# Fitting a minibinder to an IclR family regulator

The site on this IclR family transcriptional regulator posed a mixed chemical problem. A small nonpolar patch of leucine, proline and alanine lay along a helix, ringed by glutamates, aspartates and arginines. A binder had to cover the greasy middle while living beside a rim where positive and negative charges sat close together.

The target sequence: MSPARTTSGAPVSSIGRGIAVLACFTSRAHALTLSELSAASKLPMSSTHRVVAELVTGGFLVRGQDKRYRIGTRLWSIAQLAPVSEQLRERALPTLARLYEETGENITLAVLDRGQALYVDRLVGERSVPIVSRSGGHLPLHTTGVGKVLLAYQPKENIEKYLSRRLERPTPYSISDPVKLEKELTEVRENGYSVTRQEMTPGTGSVAVPIVRKGRAIAAVGVVAHLARLDVNRLVATLQQAATMIAKELDDN

The starting design, a 63-residue minibinder: MLEKLFERRKGGRRIFYRLYIEVYEQIKRRAAEKGISEAEKRAKLRRLYDEPRRVYDKYFANQ

Co-folded model of the target and the binder:
């Protein structure tokens, strides 16, 4: 449906419709049909078709042989120029690479963004378990190891605001009770790390620690692995050393 | 530069990241030895960062 007005307060302009279509893509919705895009963007099919065609021409979307649309490489390239995310990624990569070499597992680096964990880097393990996130994807704070760390180090008022939301429960093991979640976040703050078991994806677990600069947790680094390989004590030690090195790299230059 | 080293090795993800670490440390070591400016060191490290991402996408993104 086209907006009733476009010049004095109308929320949907030509570029606004493009943004609405792009916003349909999430960590759980990477490849969408035209019908799915129309439904999710709340645009009529004819408008969706025209917008999608323009985005494909511009390289922001790509249409697969399965007639599903995916984010295109041009948009990926533009997004990598974001200065804050790029500096953190650049300075962390040598340490993330060493973590990967030592563990062979999925290594993740995330920051807090709009009440979610924004994954700014990921190194895929050789014996990888499925993880739903990709670089640039968002996942809930309370169901992920890096997310619990990011949330636990927030000001109390921000934690209280998060706890008042409806908490997603992707698996039976996800913590959706705000009293139980607050207790777990307290333990994360006291121990200096988080552990999750099957809270986002069955059969997987994670360990994560904060990257602290000037008394603030600016990011979190974690390992995601099959439960059978989740050696918590060893991973905590390794991750804490890595977090210290990343913080030092951010300070030294 | 890193791409040419990796193409000769024909390894997996671990080999790729090991090569990246080696080159990264070499740049830092040479910067300290030759006394190049922090700005020049950072420029070299940034160029190195851009190459690993492009090489990774070329060889591993379609796993």
């Amino acid at each position: 449906m086209s907006p009733a007005r476009t010049t004095s307060g109308a929320p949907v302009s030509s570029i606004g419709r493009g943004i609405a279509v792009l916003a349909c893509f999430t960590s759980r919705a990477h490849a969408l049909t035209l019908s799915e895009l129309s439904a999710a963007s709340k645009l009529p099919m004819s408008s969706t078709h025209r917008v999608v065609a323009e985005l494909v021409t511009g390289g922001f979307l790509v249409r697969g042989q399965d007639k599903r649309y995916r984010i295109g490489t041009r948009l990926w390239s533009i997004a990598q120029l974001a200065p804050v995310s790029e500096q953190l990624r650049e300075r962390a990569l040598p340490t993330l690479a060493r973590l990967y070499e030592e563990t062979g597992e999925n290594i993740t680096l995330a920051v807090l963004d709009r009440g979610q964990a924004l994954y700014v880097d990921r190194l895929v393990g050789e014996r990888s378990v499925p993880i739903v996130s990709r670089s640039g994807g968002h996942l809930p704070l309370h169901t992920t190891g890096v997310g619990k760390v990011l949330l636990a180090y927030q000001p109390k008022e921000n934690i209280e605001k998060y706890l008042s939301r409806r908490l997603e429960r992707p698996t039976p093991y996800s913590i959706s009770d705000p009293v139980k979640l607050e207790k777990e976040l307290t333990e994360v703050r006291e121990n200096g790390y988080s552990v999750t078991r099957q809270e986002m994806t069955p059969g997987t677990g994670s360990v994560a620690v904060p990257i602290v600069r000037k008394g603030r947790a600016i990011a979190a680094v974690g390992v995601v692995a099959h439960l059978a390989r989740l050696d918590v004590n060893r991973l905590v030690a390794t991750l804490q050393q890595a977090a210290t090195m990343i913080a030092k790299e951010l300070d030294d230059n | 530069m890193l791409e040419k080293l990796f193409e000769r090795r024909k390894g997996g993800r671990r080999i790729f990241y090991r090569l990246y670490i080696e080159v990264y440390e070499q740049i830092k070591r040479r910067a300290a030895e030759k006394g190049i400016s922090e700005a020049e060191k950072r420029a070299k490290l940034r160029r190195l960062y851009d190459e690993p991402r492009r090489v990774y996408d070329k060889y591993f993104a379609n796993q």

All structures and binding effects here came from computation, not experiment. Each trial made one or two swaps in the working design, meaning the best design so far. The binder met the target with its second and third helices, and every residue named below with a number above 63 belongs to the target.

## Charged side chains around the rim

Trial 1 made the swap E25Q in helix 2, and computed binding went down. The binder's Glu25 had formed a salt bridge with the target's Arg98. Glutamine kept nearly the same shape without the charge, and the variant could not be placed reliably on the target. The negative charge itself probably mattered.

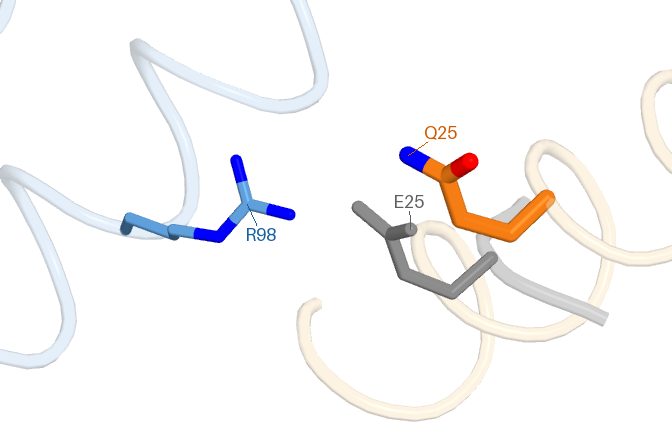
E25Q beside the target's Arg98, with the old side chain in gray, the new one in orange and target residues in blue. Only one of the repeated predictions is pictured each time, with dashes for its possible hydrogen bonds; the discussion ignores those that don't recur across predictions.

With K28Y, trial 2 was predicted to bind more weakly. Lys28, one turn further along helix 2, had paired with the target's Glu249. The modelled complex was too uncertain to show where tyrosine went, but a neutral ring could not have replaced that ionic attraction.

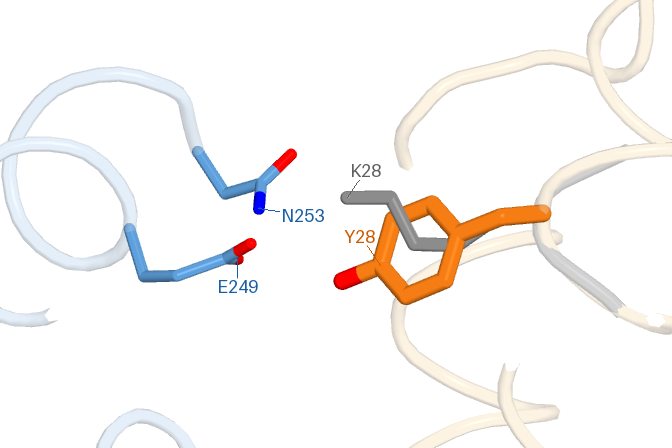
K28Y laid onto the earlier design's pose, with the target's Glu249 and Asn253.

Trial 3 combined R42N and R46D in helix 3, and computed binding fell. The binder's Arg42 had rested against the target's Asn253 and the like-charged Arg91. Arg46 had formed salt bridges with the target's Glu86 and Glu90, along with a backbone hydrogen bond to Glu90. No dependable arrangement emerged for the variant. An aspartate facing those glutamates was a plausible liability, although the effects of the two swaps could not be separated.

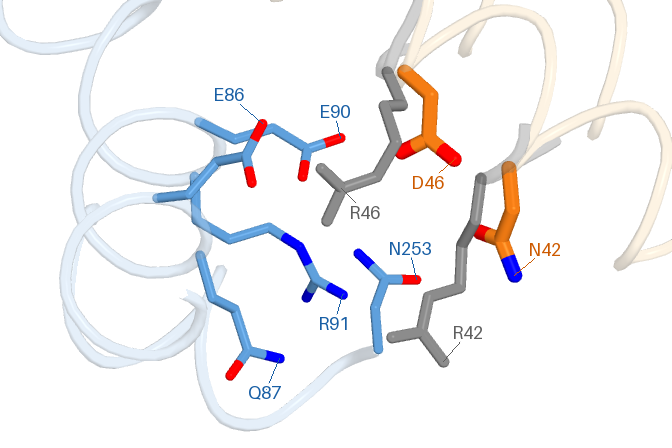
R42N and R46D laid onto the earlier pose, with the target's Glu86, Gln87, Glu90, Arg91 and Asn253.

R46I alone, in trial 4, also lowered computed binding. Isoleucine offered a short, branched hydrocarbon where arginine had reached the target's Glu86 and Glu90, and the binder's placement again became uncertain. Both trials at position 46 were consistent with this acidic spot preferring a positive partner.

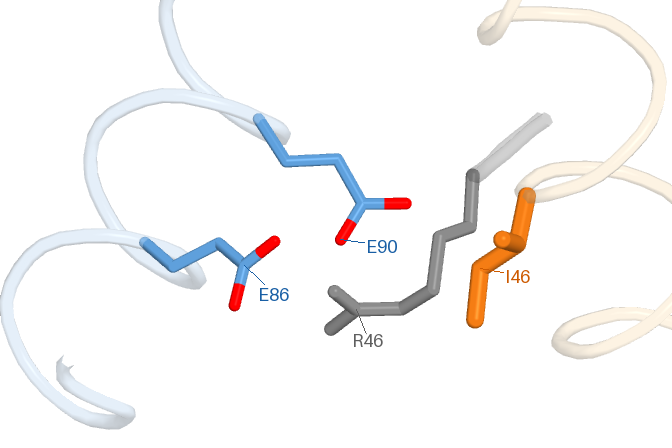
R46I laid onto the earlier pose, with the target's Glu86 and Glu90.

Trial 5 returned to helix 2 with R18Y, which was predicted to bind more weakly. The binder's Arg18 had made a salt bridge with the target's Glu101. Tyrosine's contacts could not be established, but loss of the charge pair was the simplest explanation. The starting sequence remained the working design.

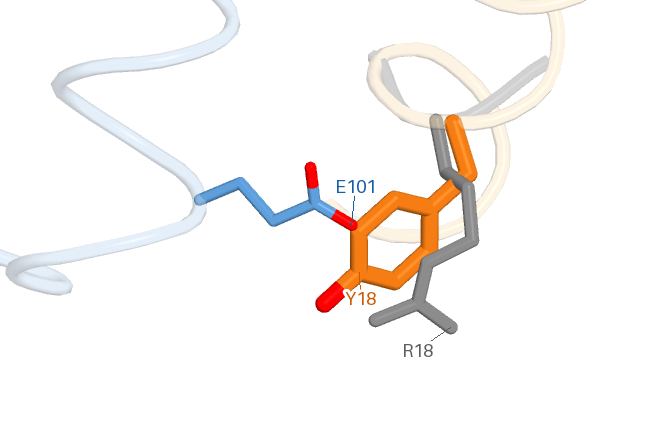
R18Y laid onto the earlier pose, with the target's Glu101.

## Helix 3 beside the target's Glu86 and Asp252

Trial 6 introduced D50Y, and computed binding went up. The binder's Asp50 had held a negative charge close to the target's Glu86. Tyrosine instead lay against that glutamate and hydrogen-bonded to it. Elsewhere, the binder's Arg13 lost its packing against Tyr100, and Arg46 its salt bridge to Glu90. The gain could have come from relieved repulsion, the new contact or both. D50Y entered the working design.

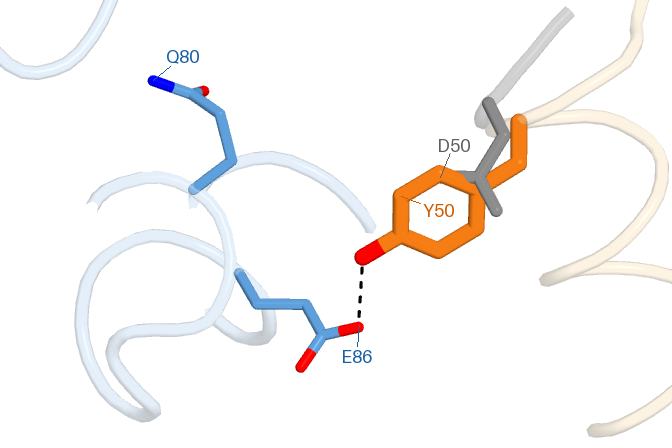
D50Y with the target's Gln80 and Glu86.

In trial 7, K41L sent computed binding sharply down. The binder's Lys41 had only grazed the target's Asp252, and the leucine variant had no trustworthy docked position. A positive charge may have been useful near the target's acidic tail, but so faint a contact did not explain so large a loss. Lysine stayed.

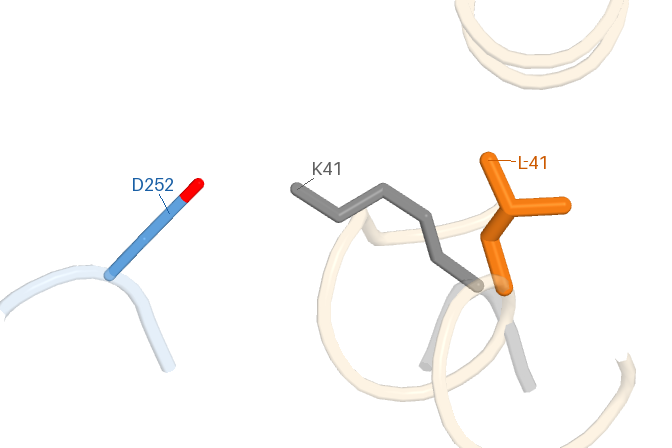
K41L laid onto the earlier pose, with the target's Asp252.

## Helix 1 and the face of helix 2

F6Y, the swap in trial 8, left computed binding about the same. Position 6 lay in helix 1, where neither phenylalanine nor tyrosine kept in touch with the target, so the added hydroxyl had no evident partner across the interface. The binder's Arg14 stopped leaning on the target's Tyr100, at no clear cost. The swap was not kept.

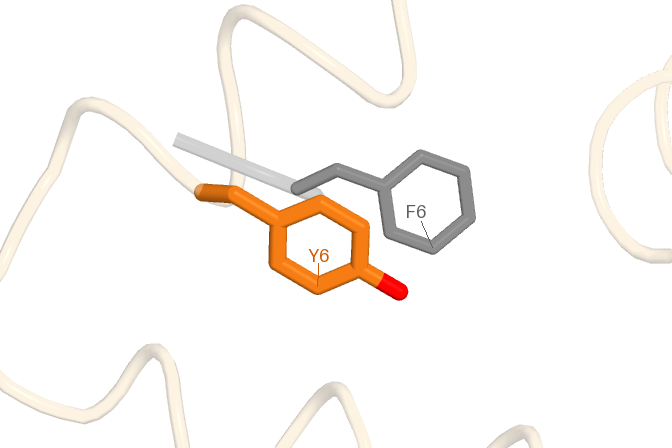
F6Y, with no target residue near enough to be drawn.

Trial 9 paired R13V with I21E and was predicted to bind far more weakly. The binder's Arg13 had been in only light contact with the target's Tyr100 and Val124, whereas Ile21 had nestled against Ala97 and Arg98 in the middle of the site. The variant could not be positioned with confidence. Burying a carboxylate means stripping away its water, which made I21E the likelier culprit, even with Arg98 nearby. Neither swap was tested alone, however, and both were dropped.

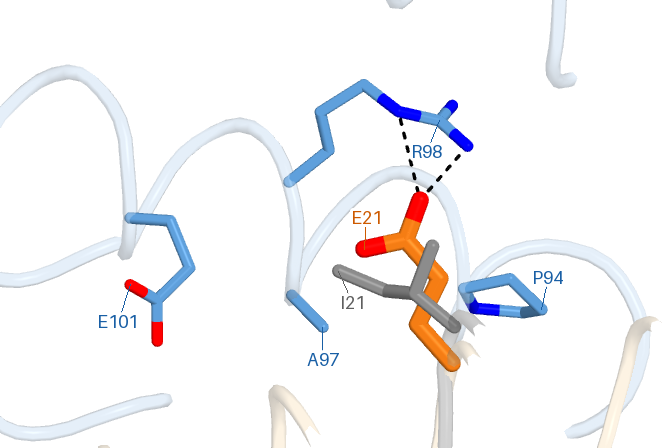
I21E with the target's Pro94, Ala97, Arg98 and Glu101.

## Along helix 3, from the target's tail to its Leu93

Computed binding rose in trial 10, with E38P. The binder's Glu38, near the start of helix 3, had sat close to the like-charged Asp252 of the target. Proline removed that charge and settled against the target's Asn253. Nearby, the binder's Lys41 gained a hydrogen bond to the Asn253 backbone and Arg42 a salt bridge to Asp252, while further away Arg14 paired with the target's Glu126. Removing the acid probably let the target's tail engage the basic side chains, and proline is often tolerated in a helix's first turn. E38P was carried forward.

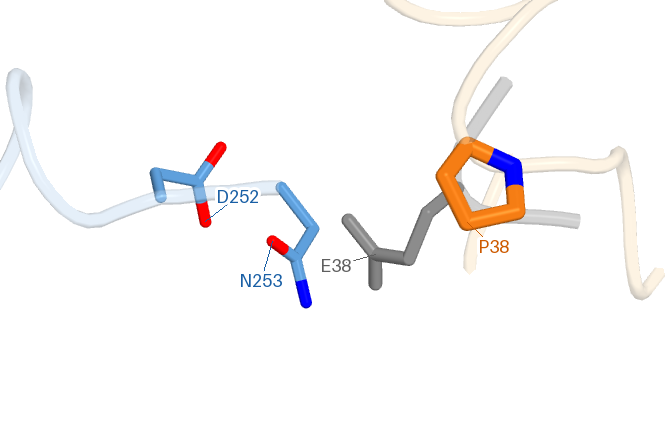
E38P with the target's Asp252 and Asn253.

Trial 11 made K10G and Y49N together, and computed binding dropped. Lys10, in a binder loop, had just brushed the target's Glu126, and glycine made no lasting contact. The binder's Tyr49 had spread across Arg89, Glu90 and Leu93 and hydrogen-bonded to Arg89, whereas asparagine made only a hydrogen bond to the Glu90 backbone. The binder's Tyr20 gained contact with Ala97, but salt bridges from Arg14 to Glu126 and from Arg42 to Glu90 disappeared. Lost aromatic packing was a likely cause, though a floppier loop could have contributed. Neither swap was retained.

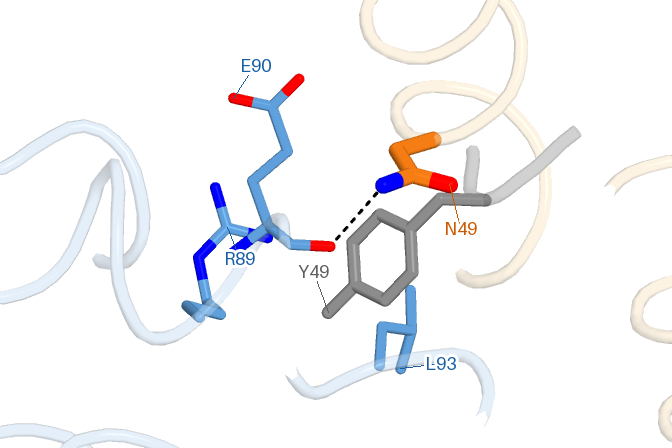
Y49N with the target's Arg89, Glu90 and Leu93.

With P52A and D57A, trial 12 was predicted to bind far more tightly. Neither original residue had maintained contact with the target. Afterward, Ala52 only skimmed the target's Leu93, and Ala57 still had no steady partner. The binder's Arg14 gained packing against Glu101 and Glu126, as did Tyr20 against Ala97. Meanwhile, Arg13 lost a hydrogen bond to the Val124 backbone, Tyr24 its packing against Glu249, and Pro38 its contact with Asn253.

These exchanges did not readily account for the size of the gain. Proline disrupts backbone hydrogen bonding in mid-helix, while alanine favors a helix, so a better-formed helix 3 was a reasonable inference. Removing the charge of Asp57 may also have helped, and neither swap could be credited alone. Both joined the working design.

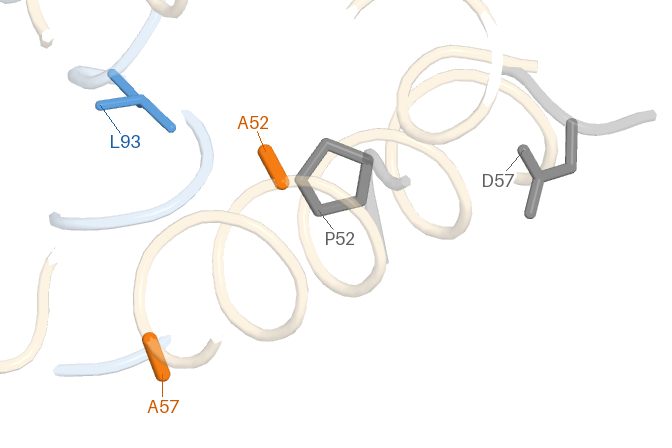
P52A and D57A, with the old binder laid onto the new pose beside the target's Leu93.

## Between the target's Arg89 and Asp121

Trial 13 tested R53Y, and computed binding went down. The binder's Arg53, in helix 3, had lain against the target's Leu93 and formed a salt bridge with Asp121, despite the nearby positive charge of Arg89. Tyrosine contacted the target's Trp76, Leu93 and Asp121 and hydrogen-bonded to the aspartate. The binder's Pro38 and Lys41 also regained contacts with Asn253, and Arg46 its backbone hydrogen bond to Glu90. Apparently these additions did not make up for the salt bridge, and the swap was discarded.

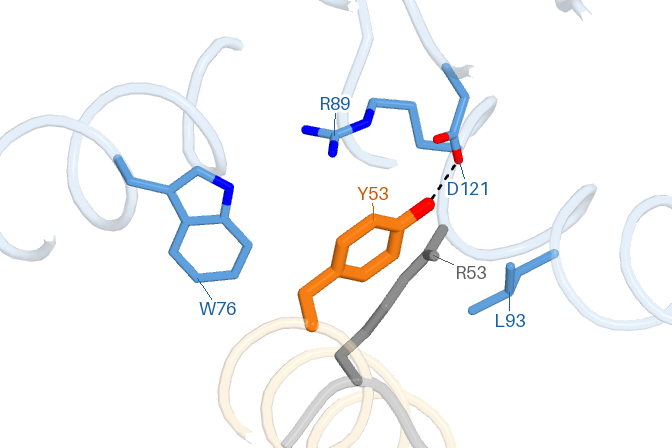
R53Y with the target's Trp76, Arg89, Leu93 and Asp121.

R53M, in trial 14, was likewise predicted to bind more weakly. Methionine rested against the target's Gln80, abandoning Leu93 and Asp121. The binder's Pro38 and Lys41 again picked up Asn253, while Tyr20 lost Ala97. Both neutral replacements had removed the repulsion from Arg89, suggesting that the pairing with Asp121 outweighed it. The working design kept Arg53.

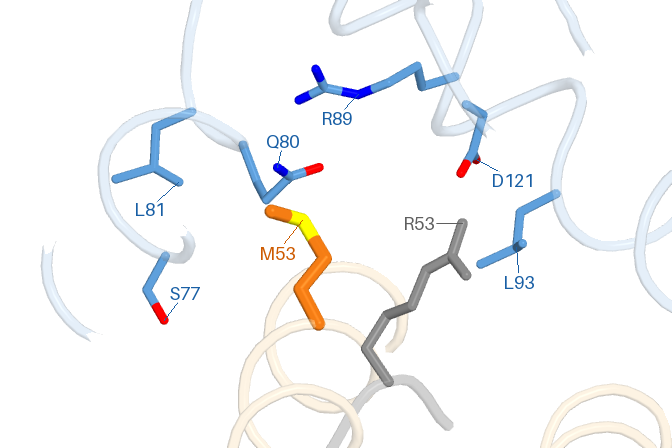
R53M with the target's Ser77, Gln80, Leu81, Arg89, Leu93 and Asp121.

## Tyrosines facing the target's glutamates

Trial 15 made Y24H in helix 2, and computed binding held roughly steady. The binder's Tyr24 had covered the target's Pro94 and hydrogen-bonded to Glu249. Histidine kept only the Pro94 contact, and salt bridges from the binder's Arg42 to Asp252 and Arg46 to Glu86 also lapsed. A ring against the proline seemed to be enough here. With no clear gain, Tyr24 stayed.

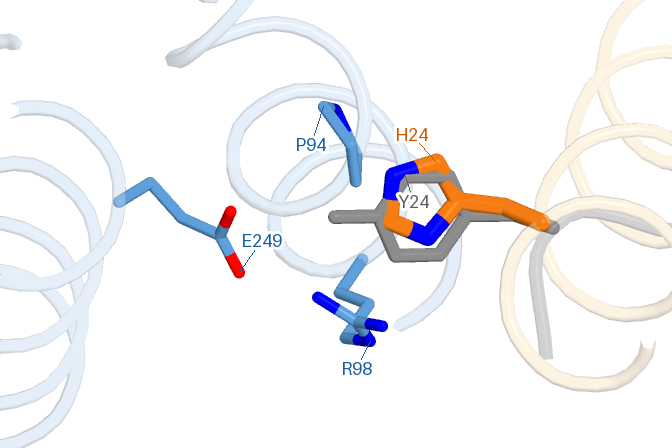
Y24H with the target's Pro94, Arg98 and Glu249.

In trial 16, Y50V made little difference to computed binding. The binder's Tyr50 had donated a hydrogen bond to the target's Glu86, while valine made no persistent contact. This cast light on trial 6: if valine served about as well as tyrosine, the earlier gain probably came mostly from removing the aspartate. The working design retained Tyr50.

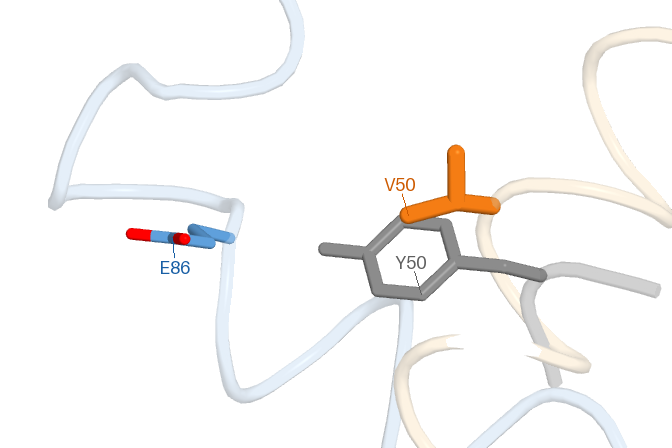
Y50V with the target's Glu86.

## The whole interface

The best design was the one from trial 12. It carried E38P, D50Y, P52A and D57A, all in helix 3, had a confidently modelled interface, and was predicted to bind far more tightly than the starting design.

Its sequence: MLEKLFERRKGGRRIFYRLYIEVYEQIKRRAAEKGISPAEKRAKLRRLYYEARRVYAKYFANQ

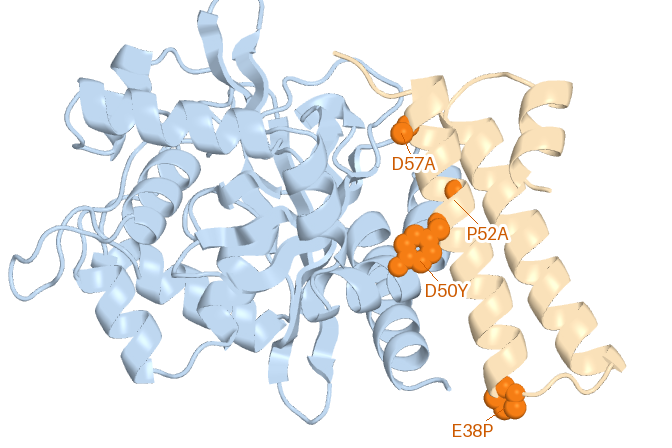
The final complex, with the target in pale blue, the binder in pale orange and side chains that differ from the start as orange spheres.

At the center, the predictions favored aromatic and nonpolar side chains. The binder's Tyr17, Tyr20, Ile21, Tyr24 and Tyr49 covered the target's Leu93, Pro94, Ala97, Tyr100 and Leu123, with Arg13 and Arg14 extending the contact to Val124 and Glu126. Histidine served about equally at position 24. Polar replacements at 21 and 49 were disfavored, though only tested in paired swaps, and the case for Tyr17 and Tyr20 rested on modelled contacts alone.

Around the rim, they favored complementary charges on the binder: Arg18 for Glu101, Glu25 for Arg98, Arg46 near Glu86 and Glu90, and Arg53 for Asp121. The binder's Arg42 paired with Glu249 and Asp252. Lysines at 28 and 41 were also preferred to their replacements, although neither was among the final design's main contacts.

The predictions argued against trading those charges for neutral side chains, against acids at binder positions 38 and 50 beside the target's own acids, and, more tentatively, against proline in the middle of helix 3. They favored a binder that covered the nonpolar patch, kept its charge pairs and brought no unpartnered negative charge to the acidic edges.